A minibinder for a MarR family regulator

An exposed leucine, set in a helix between aromatic side chains, marked the middle of the binding site on the target, a MarR family winged helix-turn-helix transcriptional regulator from Mobiluncus. All structures and binding effects described here were computed, not measured.

Target sequence: MVRTDSPDTPDATPEEIWEDFFKFSQMLNLEIDYALKEQCGFDLPQYSILTALANAPEKKLQLGELARQTVFSPSRLNYRLGEMEKKGWLNRLCQGADKRTRNACLSTKGLNAYEAAAQVQMKVVRELFAGRVSQSDLNAMRRVLSSMRTHLEKPEP

Starting binder sequence: SKEEEKIIKAVEKWLKKALKKLEKKLKKAGKKGATFLEFKLVFADFFFKEYLKLTAKGFSPKDINYIKIELRDFFYKLVPKLLKAQQ

Predicted starting complex, target first:
């Protein structure tokens, strides 16, 4: 007999952990999105575009590669880039880029926006972990996630 | 291409229906005095069920993520208004 209000939780199944992680990840993304909106004036999807550009060589990427690194299809990405260009965070006419291809490059304003957002995100994540997740828990999580990631990176037989 | 246009239309049709359903659930929670955390729980449960349905229908991961992003944009626009209306 399973007790619903017991302080001791029965052993979790992989399916239960997957559902909990999935739902938690959506709640965390909402928290980060809210913080970015309030403190930086943009949202998590826009932050993902800034992140990809900030980590790219010379802070520029071709549209196809940017789409590969983000959650956007090329057509949806192009719409978002237009909005972000109007705000001055990036340019689609990039110095030194092949004009025959579609590119995006991070502006100085965009880099500053990215760095501010990274601080906001780190604060949200840090406050979530504070007092609830020990160093031992963090090390175990890293070990388990690394193992599963390694399995996913193997070619299928 | 014609196949891409069909997929885009199916995605947009799904999104319109999902937005209406999410709006109803969020407004119902708001009338019950939901906190911001409770609104996030409503969203997480709603999207989990949508994710299962979208996957079963064969939508691509990128199309499902597009729908997710649009639903989150809607959540962010509506929930602050609902919280203010409770005051």
């Amino acid at each position: 007999m399973v007790r619903t209000d017991s302080p001791d939780t029965p052993d979790a199944t992989p399916e239960e952990i997957w559902e909990d992680f999935f739902k938690f990840s959506q709640m965390l993304n909402l928290e980060i999105d809210y913080a970015l909106k309030e403190q930086c004036g943009f949202d998590l999807p826009q932050y993902s575009i800034l992140t990809a550009l900030a980590n790219a060589p010379e802070k520029k990427l071709q549209l196809g590669e940017l789409a590969r690194q983000t959650v956007f299809s090329p057509s949806r990405l192009n719409y978002r880039l237009g909005e972000m260009e109007k705000k001055g965070w990036l340019n689609r006419l990039c110095q030194g880029a092949d004009k025959r291809t579609r590119n995006a490059c991070l502006s100085t304003k965009g880099l500053n926006a990215y760095e501010a957002a990274a601080q906001v995100q780190m604060k949200v994540v840090r406050e979530l972990f504070a007092g609830r997740v020990s160093q031992s828990d963090l090390n175990a999580m890293r070990r388990v996630l690394s193992s599963m990631r390694t399995h996913l990176e193997k070619p299928e037989p | 291409s014609k196949e891409e246009e069909k997929i885009i239309k199916a995605v947009e049709k799904w999104l319109k229906k999902a937005l209406k359903k999410l709006e109803k659930k969020l407004k119902k929670a708001g009338k019950k005095g939901a906190t911001f955390l409770e609104f996030k729980l409503v969203f997480a449960d709603f999207f989990f069920k949508e994710y299962l349905k979208l996957t079963a229908k064969g939508f691509s991961p990128k199309d499902i993520n597009y729908i997710k992003i649009e639903l989150r944009d809607f959540f962010y626009k509506l929930v602050p208004k609902l919280l203010k209306a409770q005051q």

The binder's second helix lay along the target from W18 to Y34, passing that leucine, L30. Its third helix also met L30 and reached across to target P45, V71 and R76. Each mutant was made from, and compared with, the incumbent, meaning the best design so far.

The first mutant combined A44→F, D73→N and Y76→F, and was predicted to impair binding severely. Binder A44 had rested against target K23 and M27, D73 had paired with target R80, and Y76 had covered target Y34 and K37. The mutant could not be placed reliably. Crowding at position 44 was plausible, but no single mutation could be blamed.

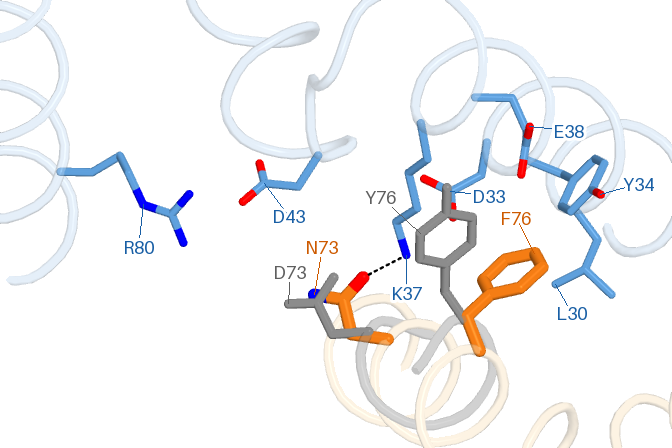
Y76→F and D73→N near target Y34, K37, D43 and R80, with old side chains gray, new ones orange and target residues blue. Throughout, dashed lines are the polar contacts of just the one model drawn; a bond that most other predictions lack is treated as absent in the text.

Y66→M was predicted to impair binding. The binder's tyrosine had lain against target R76, and methionine gave no dependable model of the complex. A flat ring may suit arginine's planar charged group better than a flexible chain does.

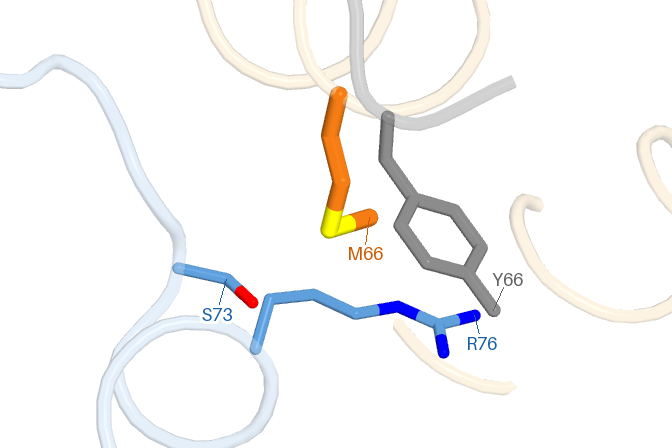
Y66→M beside target S73 and R76.

K68→N, in the third helix, was predicted to improve binding greatly. Lysine had only grazed target Q26, whereas asparagine hydrogen-bonded to it, and binder L52 gained contact with target W18. A short, neutral amide apparently matched the glutamine better than a long, charged chain. This mutant became the incumbent.

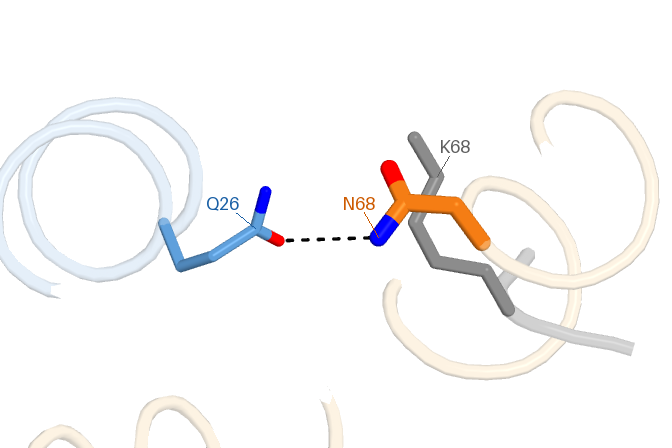
K68→N beside target Q26.

Together, L41→Q and Y76→Q improved predicted binding. Binder position 41 loosened its contact with target M27. At position 76, tyrosine's packing against target K37 gave way to a hydrogen bond with the L30 backbone and packing against D33 and Y34. That bond offered a likely explanation, although neither mutation was tested alone. Both were carried forward.

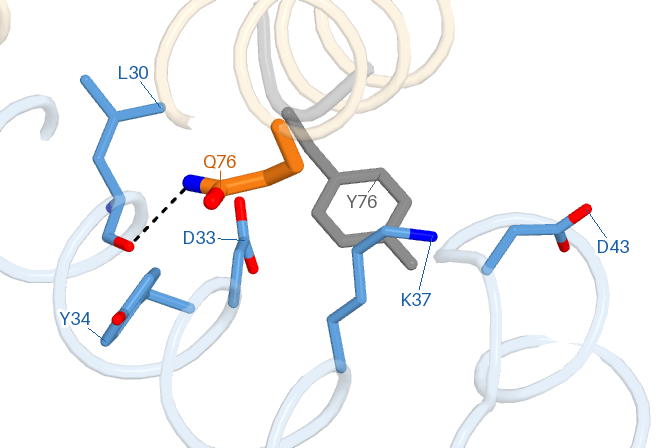
Y76→Q among target L30, D33, Y34 and K37.

The pair F36→L and Y51→H was predicted to impair binding. Binder position 36 lost target Y34, while histidine at 51 kept target F22 but lost W18. Binder K62 also lost its hydrogen bond to the target T70 backbone. The smaller side chains may have left the aromatic ends of the site less well covered.

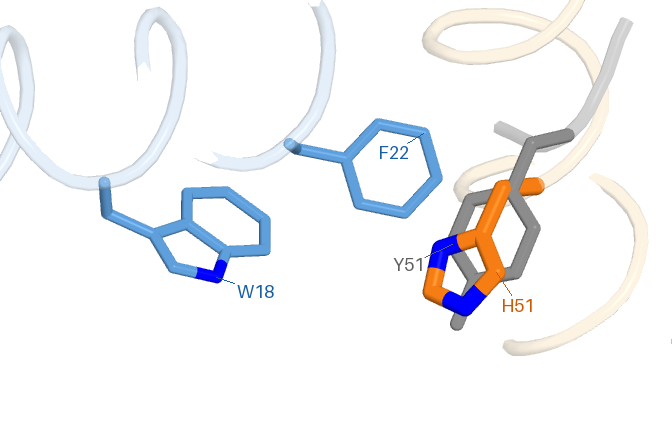
Y51→H beside target W18 and F22.

F36→R left predicted binding about the same and was not kept. Arginine also gave up target Y34, suggesting that this contact was dispensable. Elsewhere, binder K62 and N65 took over contacts with the target loop at V71 and F72 from Y66, which may have offset any loss.

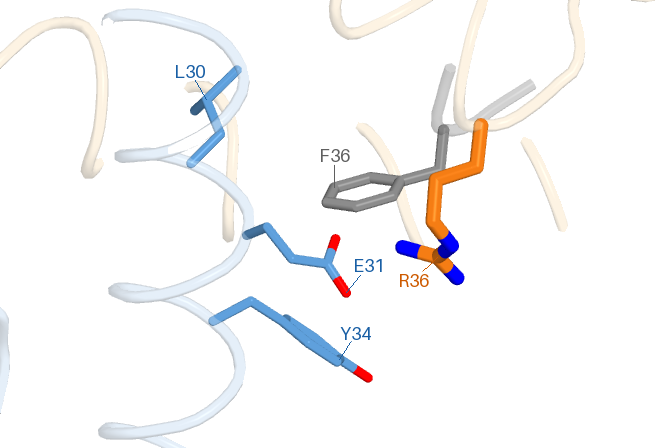
F36→R near target L30, E31 and Y34.

Combining I8→E, K40→Y and Y66→H impaired predicted binding. Binder E8 gained a salt bridge to target R76. Tyrosine at 40 still covered target M27 and L30, but replaced lysine's salt bridge to E31 with a hydrogen bond. Histidine at 66 held target R76 while losing V71 and F72. The lost charge pair was one possible cause among several.

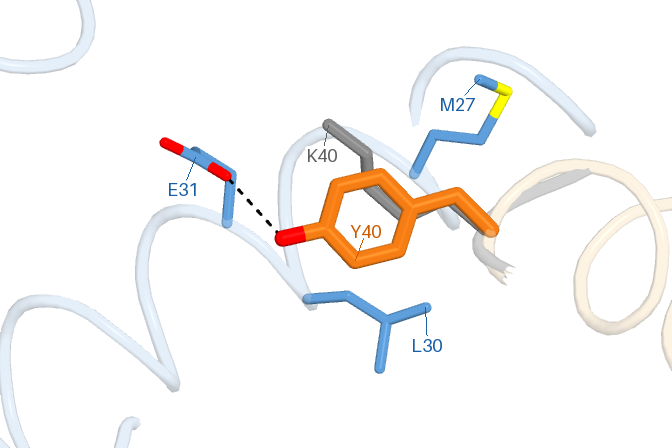
K40→Y beside target M27, L30 and E31.

A mutant carrying I8→A, F43→Q and A44→E was predicted to impair binding severely. Binder F43 had covered target L30, A44 had fitted against target K23 and M27, and I8 had been peripheral. No reliable complex emerged. Both mutants that enlarged A44 thus fared very poorly, hinting at limited room there, though each carried other mutations.

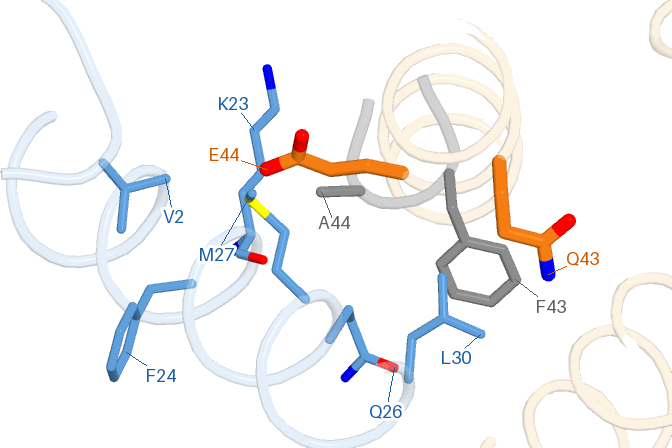
A44→E and F43→Q near target K23, Q26, M27 and L30.

With R72→I and F75→V, predicted binding was impaired. Both new binder residues still touched target L30, but isoleucine could not reproduce arginine's salt bridge to target D33 and lost contact with N29. Either that exchange or valine's smaller nonpolar surface could have been responsible.

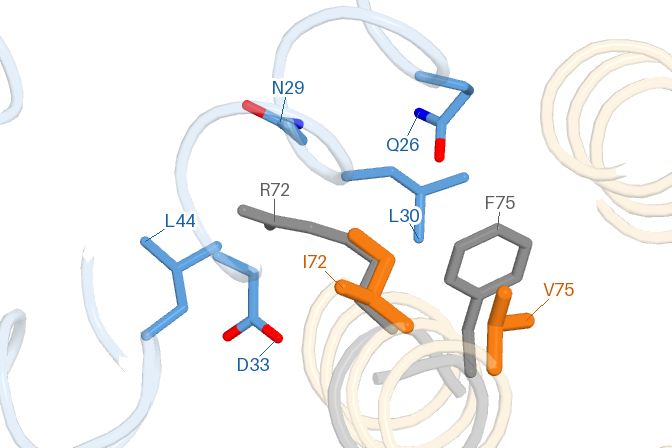
R72→I and F75→V near target N29, L30 and D33.

N68→D was predicted to impair binding. Aspartate kept the hydrogen bond to target Q26, although binder K62 lost its bond to the target T70 backbone. The local contact therefore did not explain the result. Asparagine can both donate and accept hydrogen bonds, whereas aspartate only accepts them and is costlier to remove from water, which may have favored the amide.

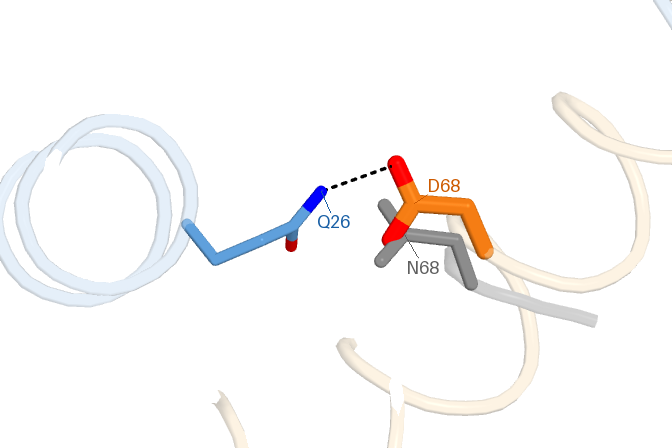
N68→D beside target Q26.

Introducing F48→Y with R72→N impaired computed binding. Tyrosine at 48 retained target E19, F22 and K23 but lost W18, as did binder Y51 and L52. Asparagine at 72 gave up the salt bridge to target D33. The added hydroxyl may have disturbed the cluster around the tryptophan, but its effect could not be separated from the lost charge.

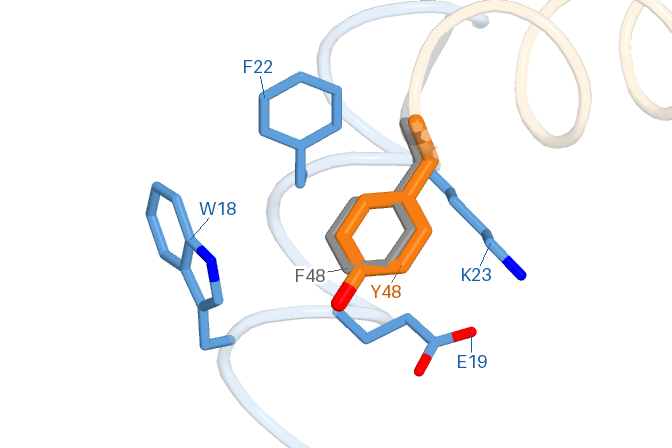
F48→Y among target W18, E19, F22 and K23.

F43→S, K62→F and R72→H together made little difference to predicted binding, and the incumbent stayed. Serine scarcely reached target L30, though binder F47 now met it. Phenylalanine at 62 lay against target V71 and F72 without lysine's hydrogen bonds to the target backbone. Histidine traded the salt bridge with target D33 for a hydrogen bond to Q26. That bridge was apparently not essential when other contacts could compensate.

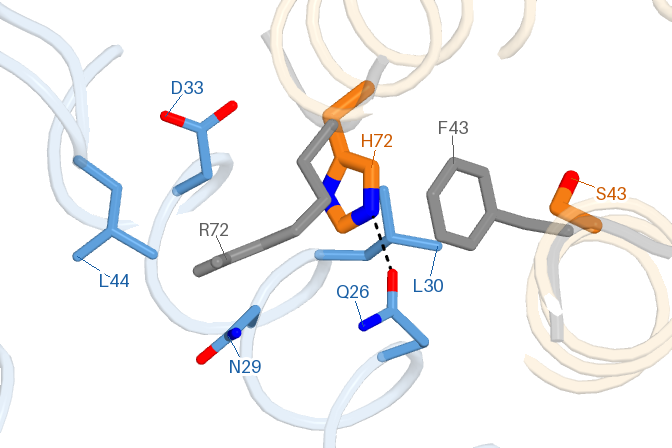
R72→H and F43→S near target Q26, L30 and D33.

On its own, I8→E was predicted to leave binding essentially unchanged and was not retained. Isoleucine, in the binder's first helix, had only brushed target S73 and R76. Glutamate hydrogen-bonded to target S73 and S75 and formed a salt bridge with R76. These bonds may merely have repaid the cost of displacing water.

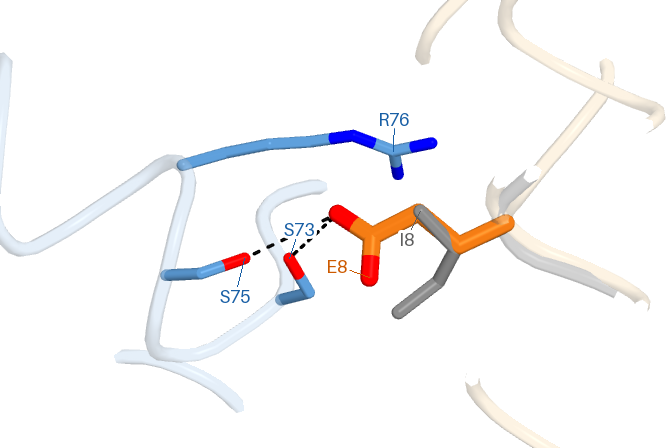
I8→E beside target S73, S75 and R76.

The combination of I8→M, F36→R and K62→P was predicted to improve binding. Binder M8 made no stable target contact, and R36 only skimmed target Y34. Proline exchanged lysine's hydrogen bonds to the target A67 and T70 backbone for packing across V71, F72 and S73. Nearby, binder D63 paired with target R76 and binder N65 bonded to the V71 backbone, while Y66 lost its loop contacts and its hydrogen bond to R76. Proline's compact ring may have seated the third helix better, but no mutant isolated it. All three mutations entered the incumbent.

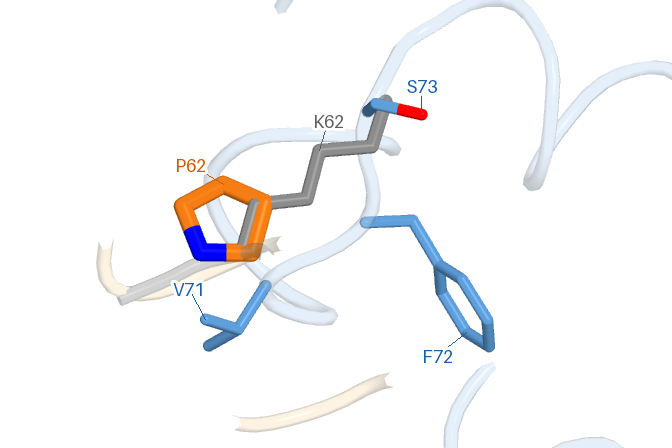
K62→P near target V71, F72 and S73, with the old binder laid onto the new pose.

F43→Y had no appreciable effect on predicted binding and was set aside. Either binder ring rested on target L30, so the hydroxyl seemed to be tolerated without adding anything.

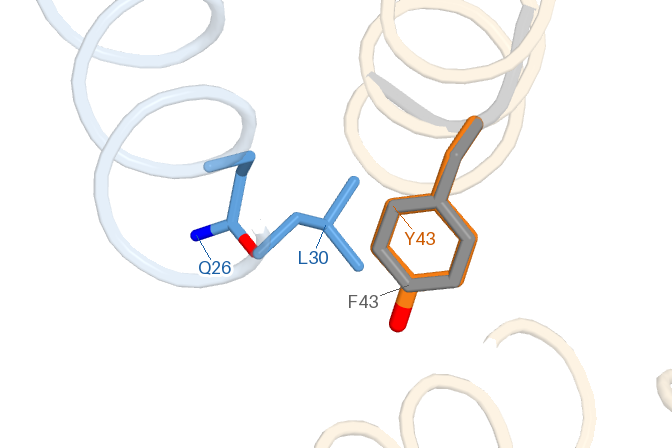
F43→Y beside target Q26 and L30.

After R36→Y and P62→A, predicted binding was much as before, and neither mutation was kept. Tyrosine made only glancing contact with target L30, E31 and Y34. Alanine retained target F72 and S73 but lost V71, suggesting that a small side chain could serve at 62 without proline's ring.

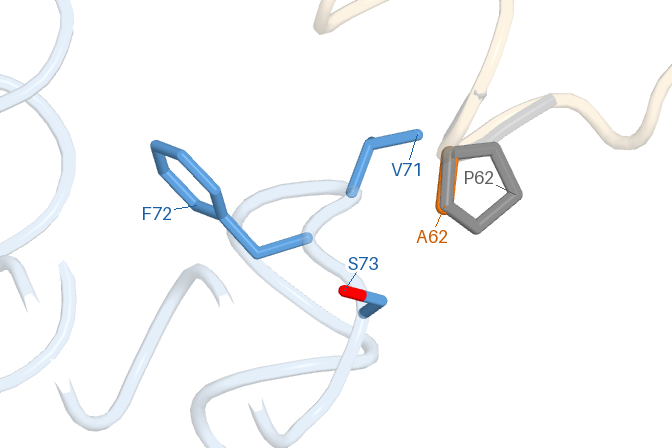
P62→A beside target V71, F72 and S73.

The best design overall carried I8→M, F36→R, L41→Q, K62→P, K68→N and Y76→Q. Its interface was modelled with confidence, and it was predicted to bind far better than the starting binder.

Final binder sequence: SKEEEKIMKAVEKWLKKALKKLEKKLKKAGKKGATRLEFKQVFADFFFKEYLKLTAKGFSPPDINYINIELRDFFQKLVPKLLKAQQ

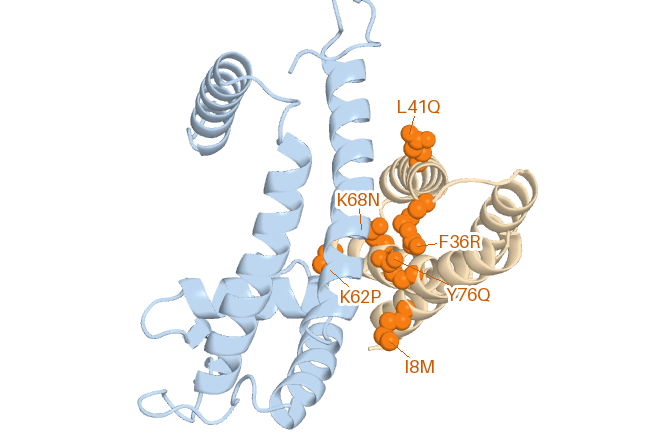
The final complex, with the target pale blue, the binder pale orange and side chains that differ from the start as orange spheres.

Against this target, the predictions favored nonpolar packing bordered by well-matched polar groups. Binder F47, F48, Y51 and L52 covered the target's W18 and F22 patch, a small A44 sat against K23 and M27, and F43 and F75 met L30. The clearest single preference was for neutral asparagine at 68, facing target Q26. An aromatic residue at 66 also appeared to suit target R76. Evidence from combined mutations supported lysine at 40 opposite target E31, arginine at 72 opposite D33, glutamine at 76 by the L30 backbone, and a compact residue at 62 against the V71 to S73 loop.

Binder positions 8 and 36 seemed permissive. The predictions disfavored charge at 68 and methionine at 66, and, less certainly, larger residues at 44, mutations that uncovered target W18, and salt bridges removed without compensation.